The target was an S1 motif domain-containing protein from Streptomyces.

Target sequence: MGPLPGEYRVVGTITELATRPVPAKFPDTAPDREARLVLDVRAVRGFLGRRDPARLGCTRFFAAPGAAERFRVGDTVAVTVRRSRPWVARAVEPATGPQWRAGR

Starting minibinder sequence: MKKFLKKPLTAINDDDETLEIPKDTLVYVEFIDNDIAIIYAYDKEKGKEYSYQVDVDSDSEERKLEIISEYVIEKQ

Here is the predicted structure of the unmutated complex.
Amino acid sequence: MGPLPGEYRVVGTITELATRPVPAKFPDTAPDREARLVLDVRAVRGFLGRRDPARLGCTRFFAAPGAAERFRVGDTVAVTVRRSRPWVARAVEPATGPQWRAGR
Amino acid sequence: MKKFLKKPLTAINDDDETLEIPKDTLVYVEFIDNDIAIIYAYDKEKGKEYSYQVDVDSDSEERKLEIISEYVIEKQ
């Protein structure tokens, strides 16, 4: 339920959302697609509780391409990232329930 | 043009496992806005992608390339 060690939950409103191609980075790898989201960040939670959003170094995230079909600009979402790769959204969820409100 | 490491880097995969990527390894560089650059390496033995983050924090293309040139070199 809460973030694991090394995870952050970033809550914010989507201000940009698009699917983009990802070219093959190396020989023998396939090209792919990903969703790029930009959030107006309102809250960040780590394993040990709330974090100051201003200390988060990243407001844009890259997720599986289906996120661009599930959400739209203006939606409030929770994005799960790891500290090691904060630009990679491991999950994108609606953040309209009580568990995503302030103090949680 | 291909890019190769000028020096070893300790990079990290999606499971927070680290690997020392040796000098002369083929890498891919992605600039994310004006804030950061990511150096990717693929390890065939483990079948995993590793990355190293470089703070570039500049809207000058010349400065961003100068910063990256301390880590990578282009070759044919």

Every structure and binding outcome described here was computed; none was measured.

The first variant combined I12V, N13D, I38V and D55K, and it was predicted to bind more strongly than the baseline, here the starting design. Binder Val12 gave up packing against target Ser84 but kept a backbone hydrogen bond to target Arg85, which position 13 only grazed. Binder Val38 still lay against target Trp87, and position 55 made no lasting contact. Elsewhere, binder Tyr42 reached target Thr29, and binder Lys44 formed a salt bridge with target Asp28. No single mutation could be credited, and all four entered the baseline.

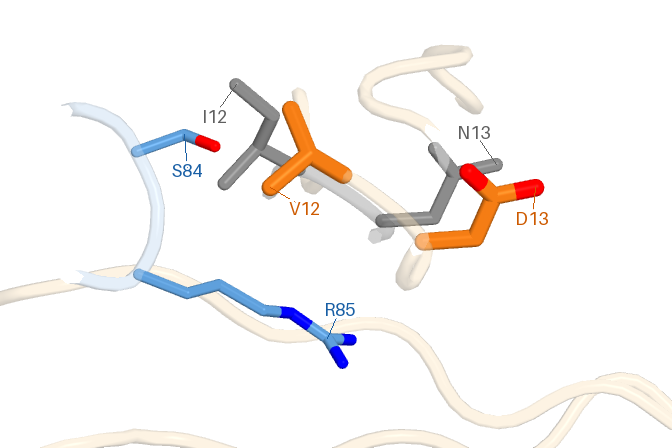
I12V and N13D beside target Ser84 and Arg85, with old side chains gray, new ones orange and target residues blue. Throughout, dashed lines are the polar contacts of just the one model drawn; the discussion ignores those that don't recur across predictions.

Against this baseline, the V38A variant won on predicted affinity. Alanine, in the binder's sixth strand, still touched target Trp87, while binder Glu30 switched its salt bridge from target Arg20 to Arg36. A smaller side chain may have let the binder settle differently around the bulky indole ring. The mutation was retained.

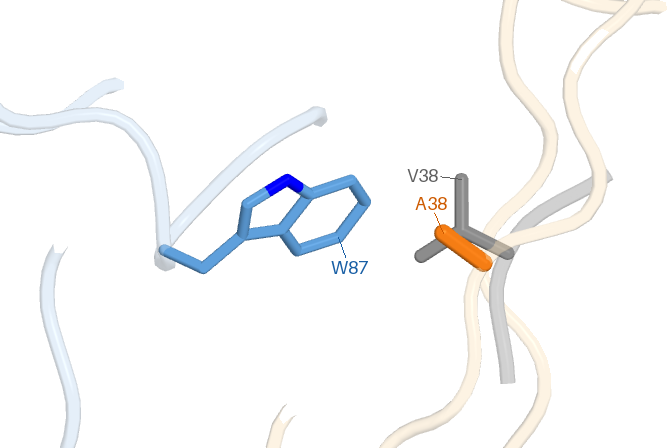
V38A beside target Trp87.

Once A38Q, A41I and E49Y were made, the binder was expected to grip the target far more loosely than the baseline did. It could not be placed reliably, so only the old contacts offered clues. Glutamine may have crowded target Trp87, and tyrosine could not replace the salt bridge from binder Glu49 to target Lys25. Binder Ala41 had only brushed target Phe26. The baseline stood.

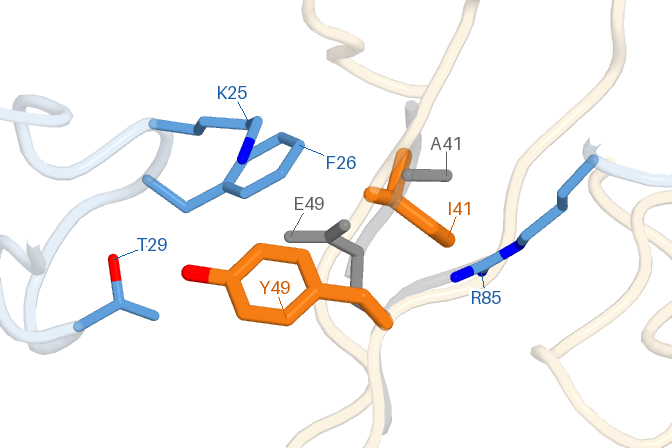
E49Y and A41I laid onto the baseline pose, with target Lys25, Phe26, Thr29 and Arg85.

Binding was next assessed for D35L, I36L and A38V, and this variant was predicted to bind more strongly than the baseline. In a binder loop, Asp35 had scarcely reached target Gly57, whereas Leu35 packed against both Gly57 and Cys58. Binder Leu36 preserved contact with target Cys58 and Trp87, and Val38 stayed against that tryptophan, now joined by binder Tyr40. Added nonpolar contact plausibly helped, although the return to valine was not shown to be beneficial in itself. This variant became the baseline.

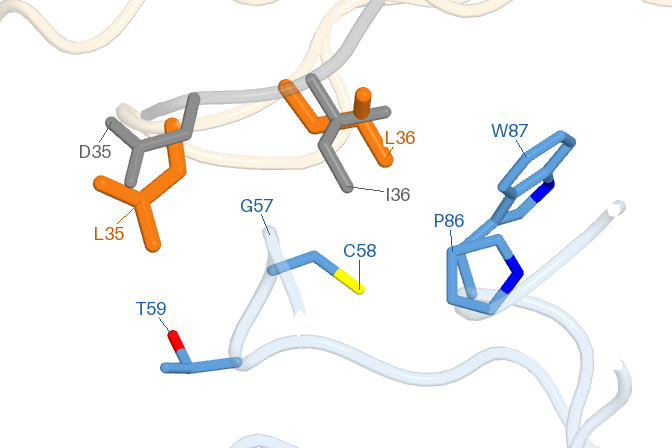
I36L and D35L with target Gly57, Cys58 and Trp87.

The variant carrying D15N, V27M, D33T and Y40Q lost heavily to the baseline on predicted affinity. No dependable binding mode emerged, and it was dropped. Binder Asp33 had hydrogen-bonded to the backbone of target Thr59 and Arg60, while binder Tyr40 had rested against target Lys25, Phe26 and Trp87. Replacing that carboxylate and ring probably mattered more at the interface than changing binder Asp15 and Val27, which made only glancing contact.

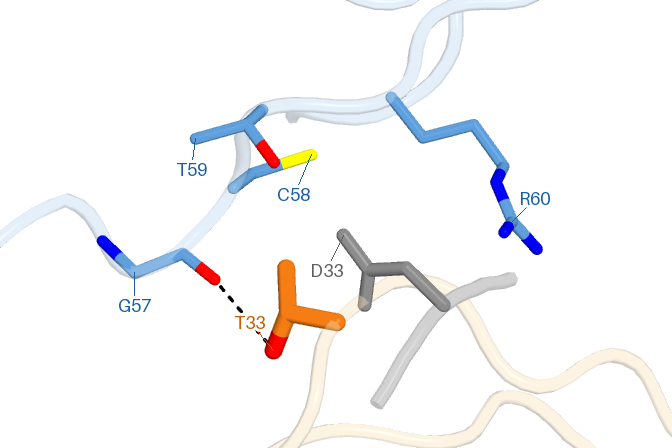
D33T beside target Cys58, Thr59 and Arg60.

With Y28F, E49Q, Y50G and S51D, the modelled grip was far looser than the baseline's. The complex was uncertain, and the set was not kept. Phenylalanine preserved the ring that had faced target Lys25 and Phe26, but the binder's seventh strand changed considerably. Gln49 lacked the charge that had paired with target Lys25 and Arg85, Gly50 may have weakened the strand, and Asp51 put a charge where serine had touched target Trp87.

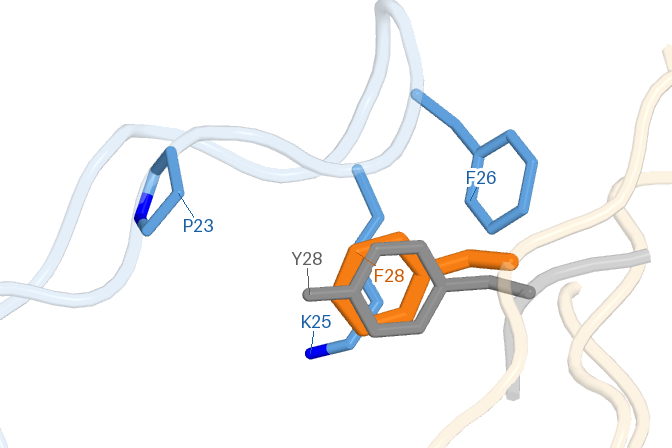
Y28F with target Pro23, Lys25 and Phe26.

When Y28A, D43S and E70K were assessed together, the variant was predicted to bind much less strongly than the baseline. Binder Ala28 still touched target Lys25 and Phe26, but a methyl group offers far less surface than a ring. Binder Tyr42 also lost contact with target Thr29. Positions 43 and 70 had no persistent target partners, making the missing ring the likeliest cause, though effects on fold or charge remained possible. The baseline was unchanged.

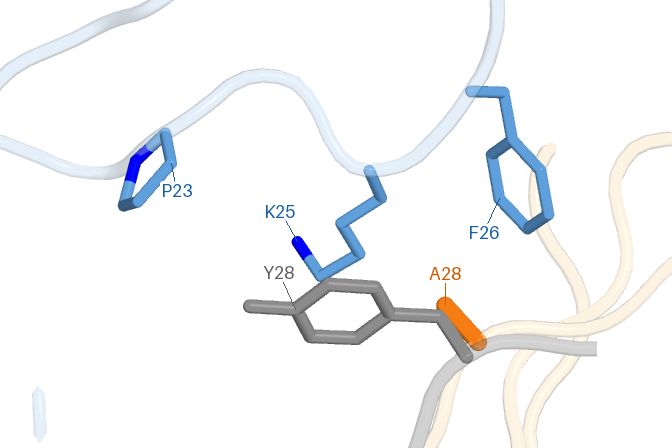
Y28A with target Pro23, Lys25 and Phe26.

Against the baseline, the D16L, E30F, D33Q and Y42G variant lost by a wide margin on computed affinity. It had no trustworthy placement and was set aside. Binder Asp16 and Glu30 had formed salt bridges with target Arg82 and Arg36, respectively, which nonpolar replacements could not supply. Gln33 lengthened a binder side chain that had bonded to target backbone, and Gly42 removed a ring from target Phe26 and Thr29. Any of these could have contributed.

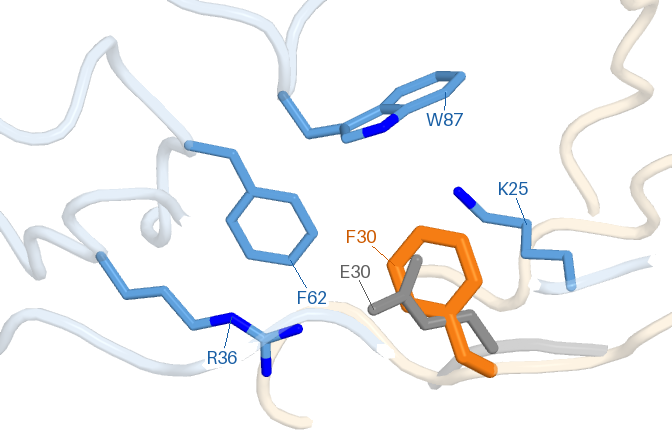
E30F laid onto the baseline pose, with target Lys25, Arg36, Phe62 and Trp87.

After Y40W, A41S and Q53T, the binder was expected to hold the target far more loosely than the baseline did. Its position was unresolved, and the mutations were discarded. Binder Gln53 had hydrogen-bonded to the backbone of target Arg83 and Ser84 while lying against Pro86 and Trp87, a span perhaps too long for threonine. Binder Trp40 may have been too large for the space by target Phe26 and Trp87, whereas position 41 had hardly participated.

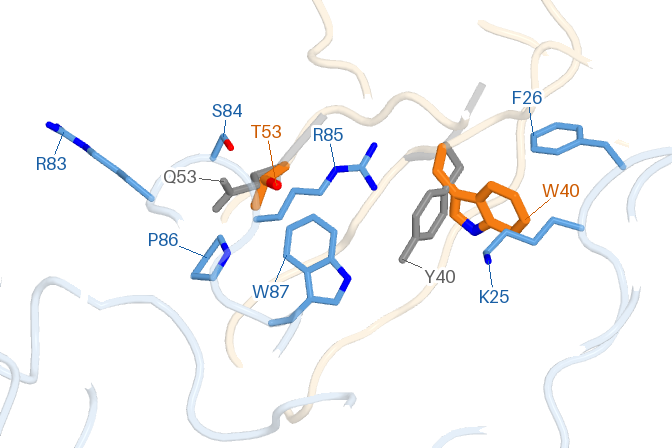
Q53T and Y40W laid onto the baseline pose, with target Phe26, Arg83, Ser84 and Trp87.

The L26K, S51D and Q53V variant was predicted to bind much less strongly than the baseline. It yielded no convincing complex and was not retained. Lysine introduced charge where binder Leu26 had covered target Phe26, and valine could not make the side-chain hydrogen bonds of binder Gln53. Binder Asp51 might have paired with target Arg85, but no such benefit was evident in this combination.

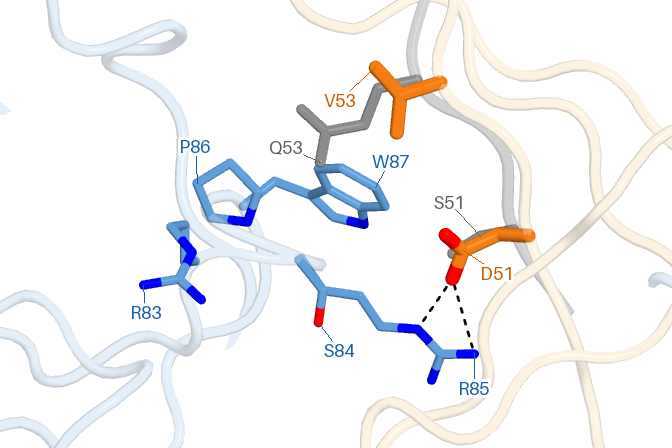
Q53V and S51D along target Arg83 to Trp87.

The D14K variant roughly tied with the baseline on predicted affinity. Binder Asp14 had made a salt bridge with target Arg90 and a backbone hydrogen bond to target Arg82, whereas lysine merely skimmed target Arg85. Tolerance of a charge reversal suggested that these loop contacts contributed little overall. The baseline kept Asp14.

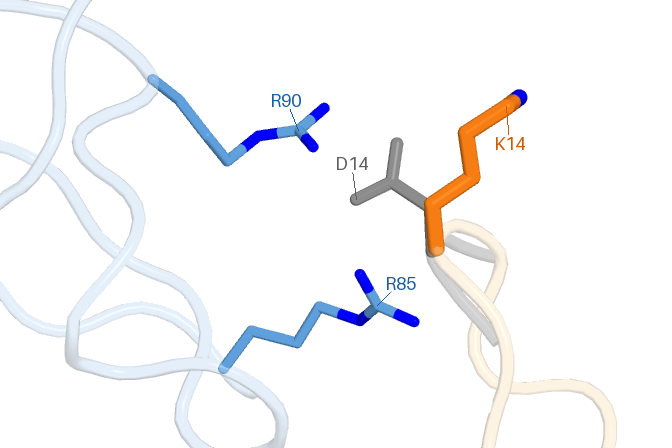
D14K with target Arg85 and Arg90.

Once E49I was made, the binder was predicted to grip more loosely than the baseline did. Isoleucine kept the backbone hydrogen bond to target Arg85 and added packing against target Phe26 and Thr29, but forfeited the salt bridges to target Lys25 and Arg85. Charge pairing appeared to be worth more here than nonpolar contact, and binder Glu49 stayed.

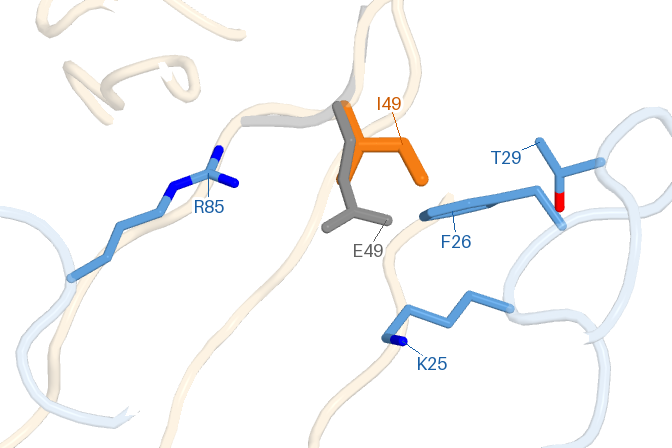
E49I with target Lys25, Phe26, Thr29 and Arg85.

For D14Y, D15E, V27A and E49S together, computed binding was far weaker than for the baseline. No reliable arrangement was found, and the baseline stood. Serine lacked the charge and reach with which binder Glu49 had engaged target Lys25 and Arg85. However, position 14 had tolerated substitution and positions 15 and 27 were marginal contacts, so the size of the loss was not fully explained.

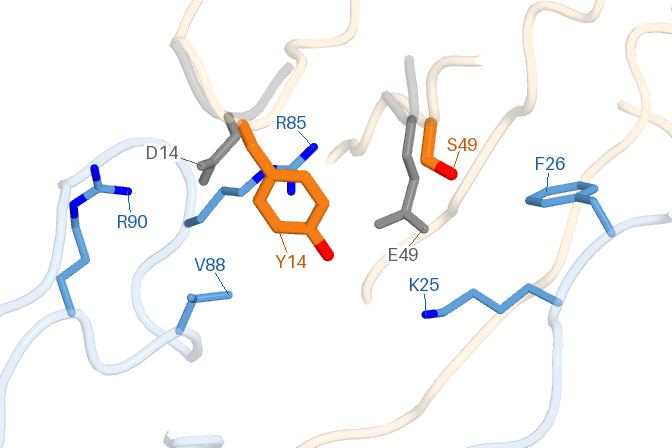
D14Y and E49S laid onto the baseline pose, with target Lys25, Arg85 and Arg90.

Against the baseline, the V12A variant lost on predicted affinity. The backbone hydrogen bond to target Arg85 survived, although binder Asp33 lost its bond to the backbone of target Arg60. The local contacts did not explain the result; valine's preference for strands may have helped steady the binder's second strand. Val12 was kept.

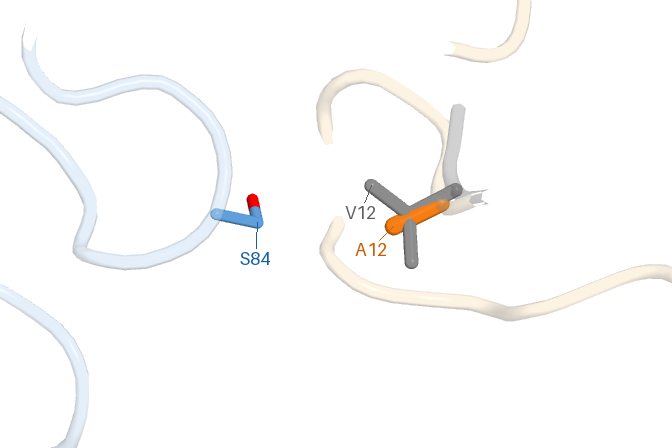
V12A beside target Ser84.

With Y28K, L36A and A41G in place, the expected grip was far looser than the baseline's. The variant's docking was uncertain, and it was dropped. Binder Lys28 removed a ring from target Phe26 and brought positive charge toward target Lys25, while binder Ala36 offered less surface to target Cys58 and Trp87. Glycine may also have destabilized the sixth strand.

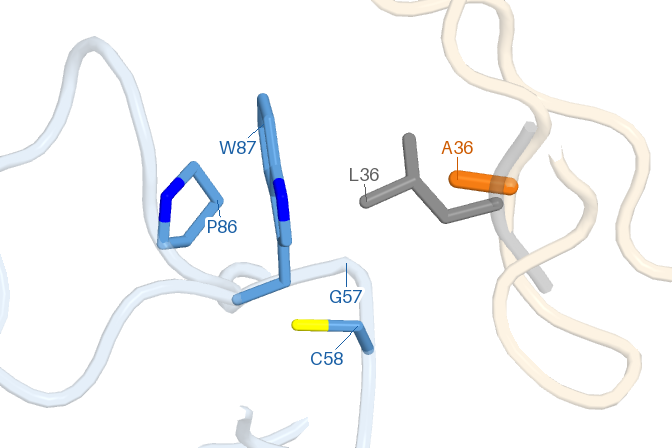
L36A laid onto the baseline pose, with target Gly57, Cys58, Pro86 and Trp87.

Binding was assessed for D16R, Y28E, I32Y and V38L, and the variant was predicted to bind much less strongly than the baseline. It lacked a credible binding mode and was not adopted. Binder Arg16 could have repelled target Arg82, and binder Glu28 sacrificed aromatic packing against target Phe26. The larger side chains at positions 32 and 38 may have crowded target Trp87.

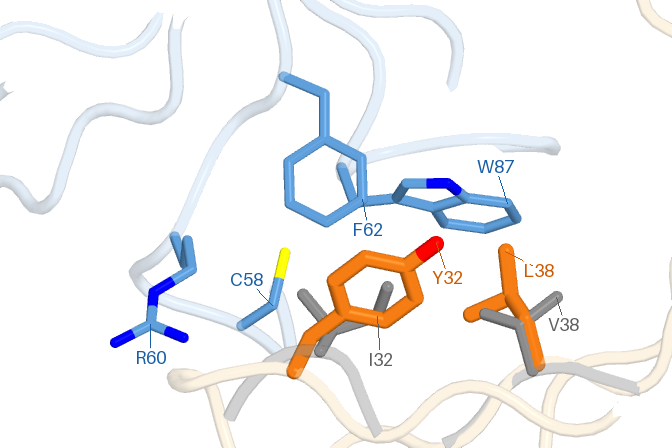
I32Y and V38L laid onto the baseline pose, with target Arg60, Phe62 and Trp87.

On its own, I32Y lost heavily to the baseline on predicted affinity. Tyrosine, in the binder's fifth strand, still met target Phe62 and Trp87 but lost isoleucine's packing and backbone hydrogen bond with target Arg60. Nearby, binder Glu30 parted from target Arg36 and Phe62. The larger ring probably displaced this strand, at a cost that a new salt bridge from binder Asp33 to target Arg60 did not repay. The binder kept Ile32.

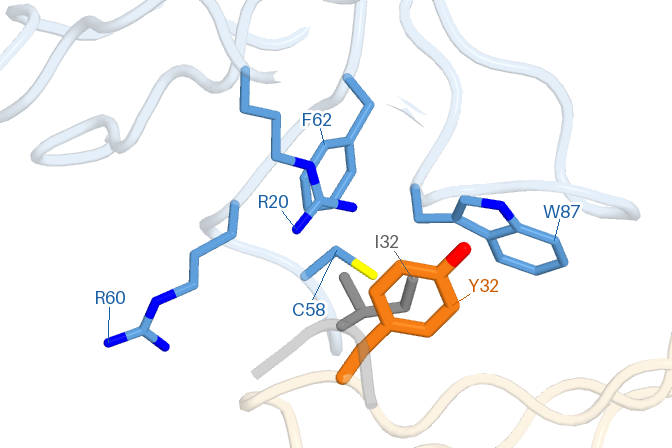
I32Y with target Arg60, Phe62 and Trp87.

The best design was therefore the fourth variant, which differed from the start by I12V, N13D, D35L, I36L, I38V and D55K. It was predicted to bind far more strongly than the starting design, with a confidently modelled interface.

Final sequence: MKKFLKKPLTAVDDDDETLEIPKDTLVYVEFIDNLLAVIYAYDKEKGKEYSYQVKVDSDSEERKLEIISEYVIEKQ

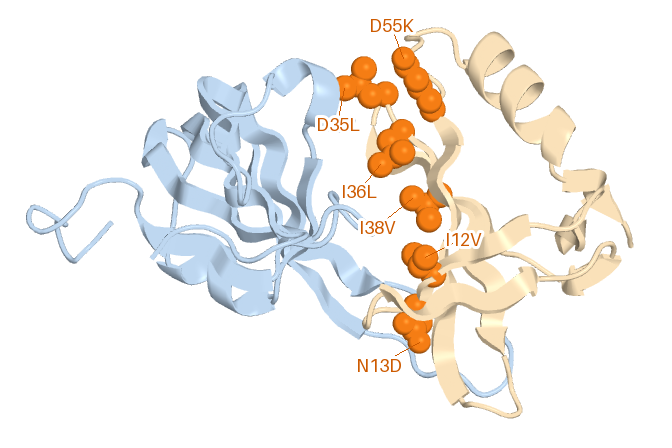
The final complex, with the target pale blue, the binder pale orange and side chains that differ from the start shown as orange spheres.

Overall, the predictions favored a binder that fitted closely around the target's aromatic residues. Target Trp87 was best served by aliphatic binder residues: isoleucine at 32, leucine or isoleucine at 36, and a small valine or alanine at 38. Binder Leu35 extended this surface to target Gly57 and Cys58, while binder Leu26, Tyr28, Tyr40 and Tyr42 covered target Phe26. Around these patches, the predictions favored valine at binder position 12 and an acid at 49 to pair with target Lys25 and Arg85. The best design also kept Asp16 and Glu30 opposite target arginines, and Asp33, Ser51 and Gln53 as hydrogen-bonding partners, although these, like the tyrosines, were changed only in combinations.

The clearest changes to avoid were a bulky ring at binder position 32, loss of the charge at 49 and shortening of Val12. Combined mutations also argued against longer side chains at 38 and removal of the interface tyrosines, whereas the acid at 14 appeared dispensable.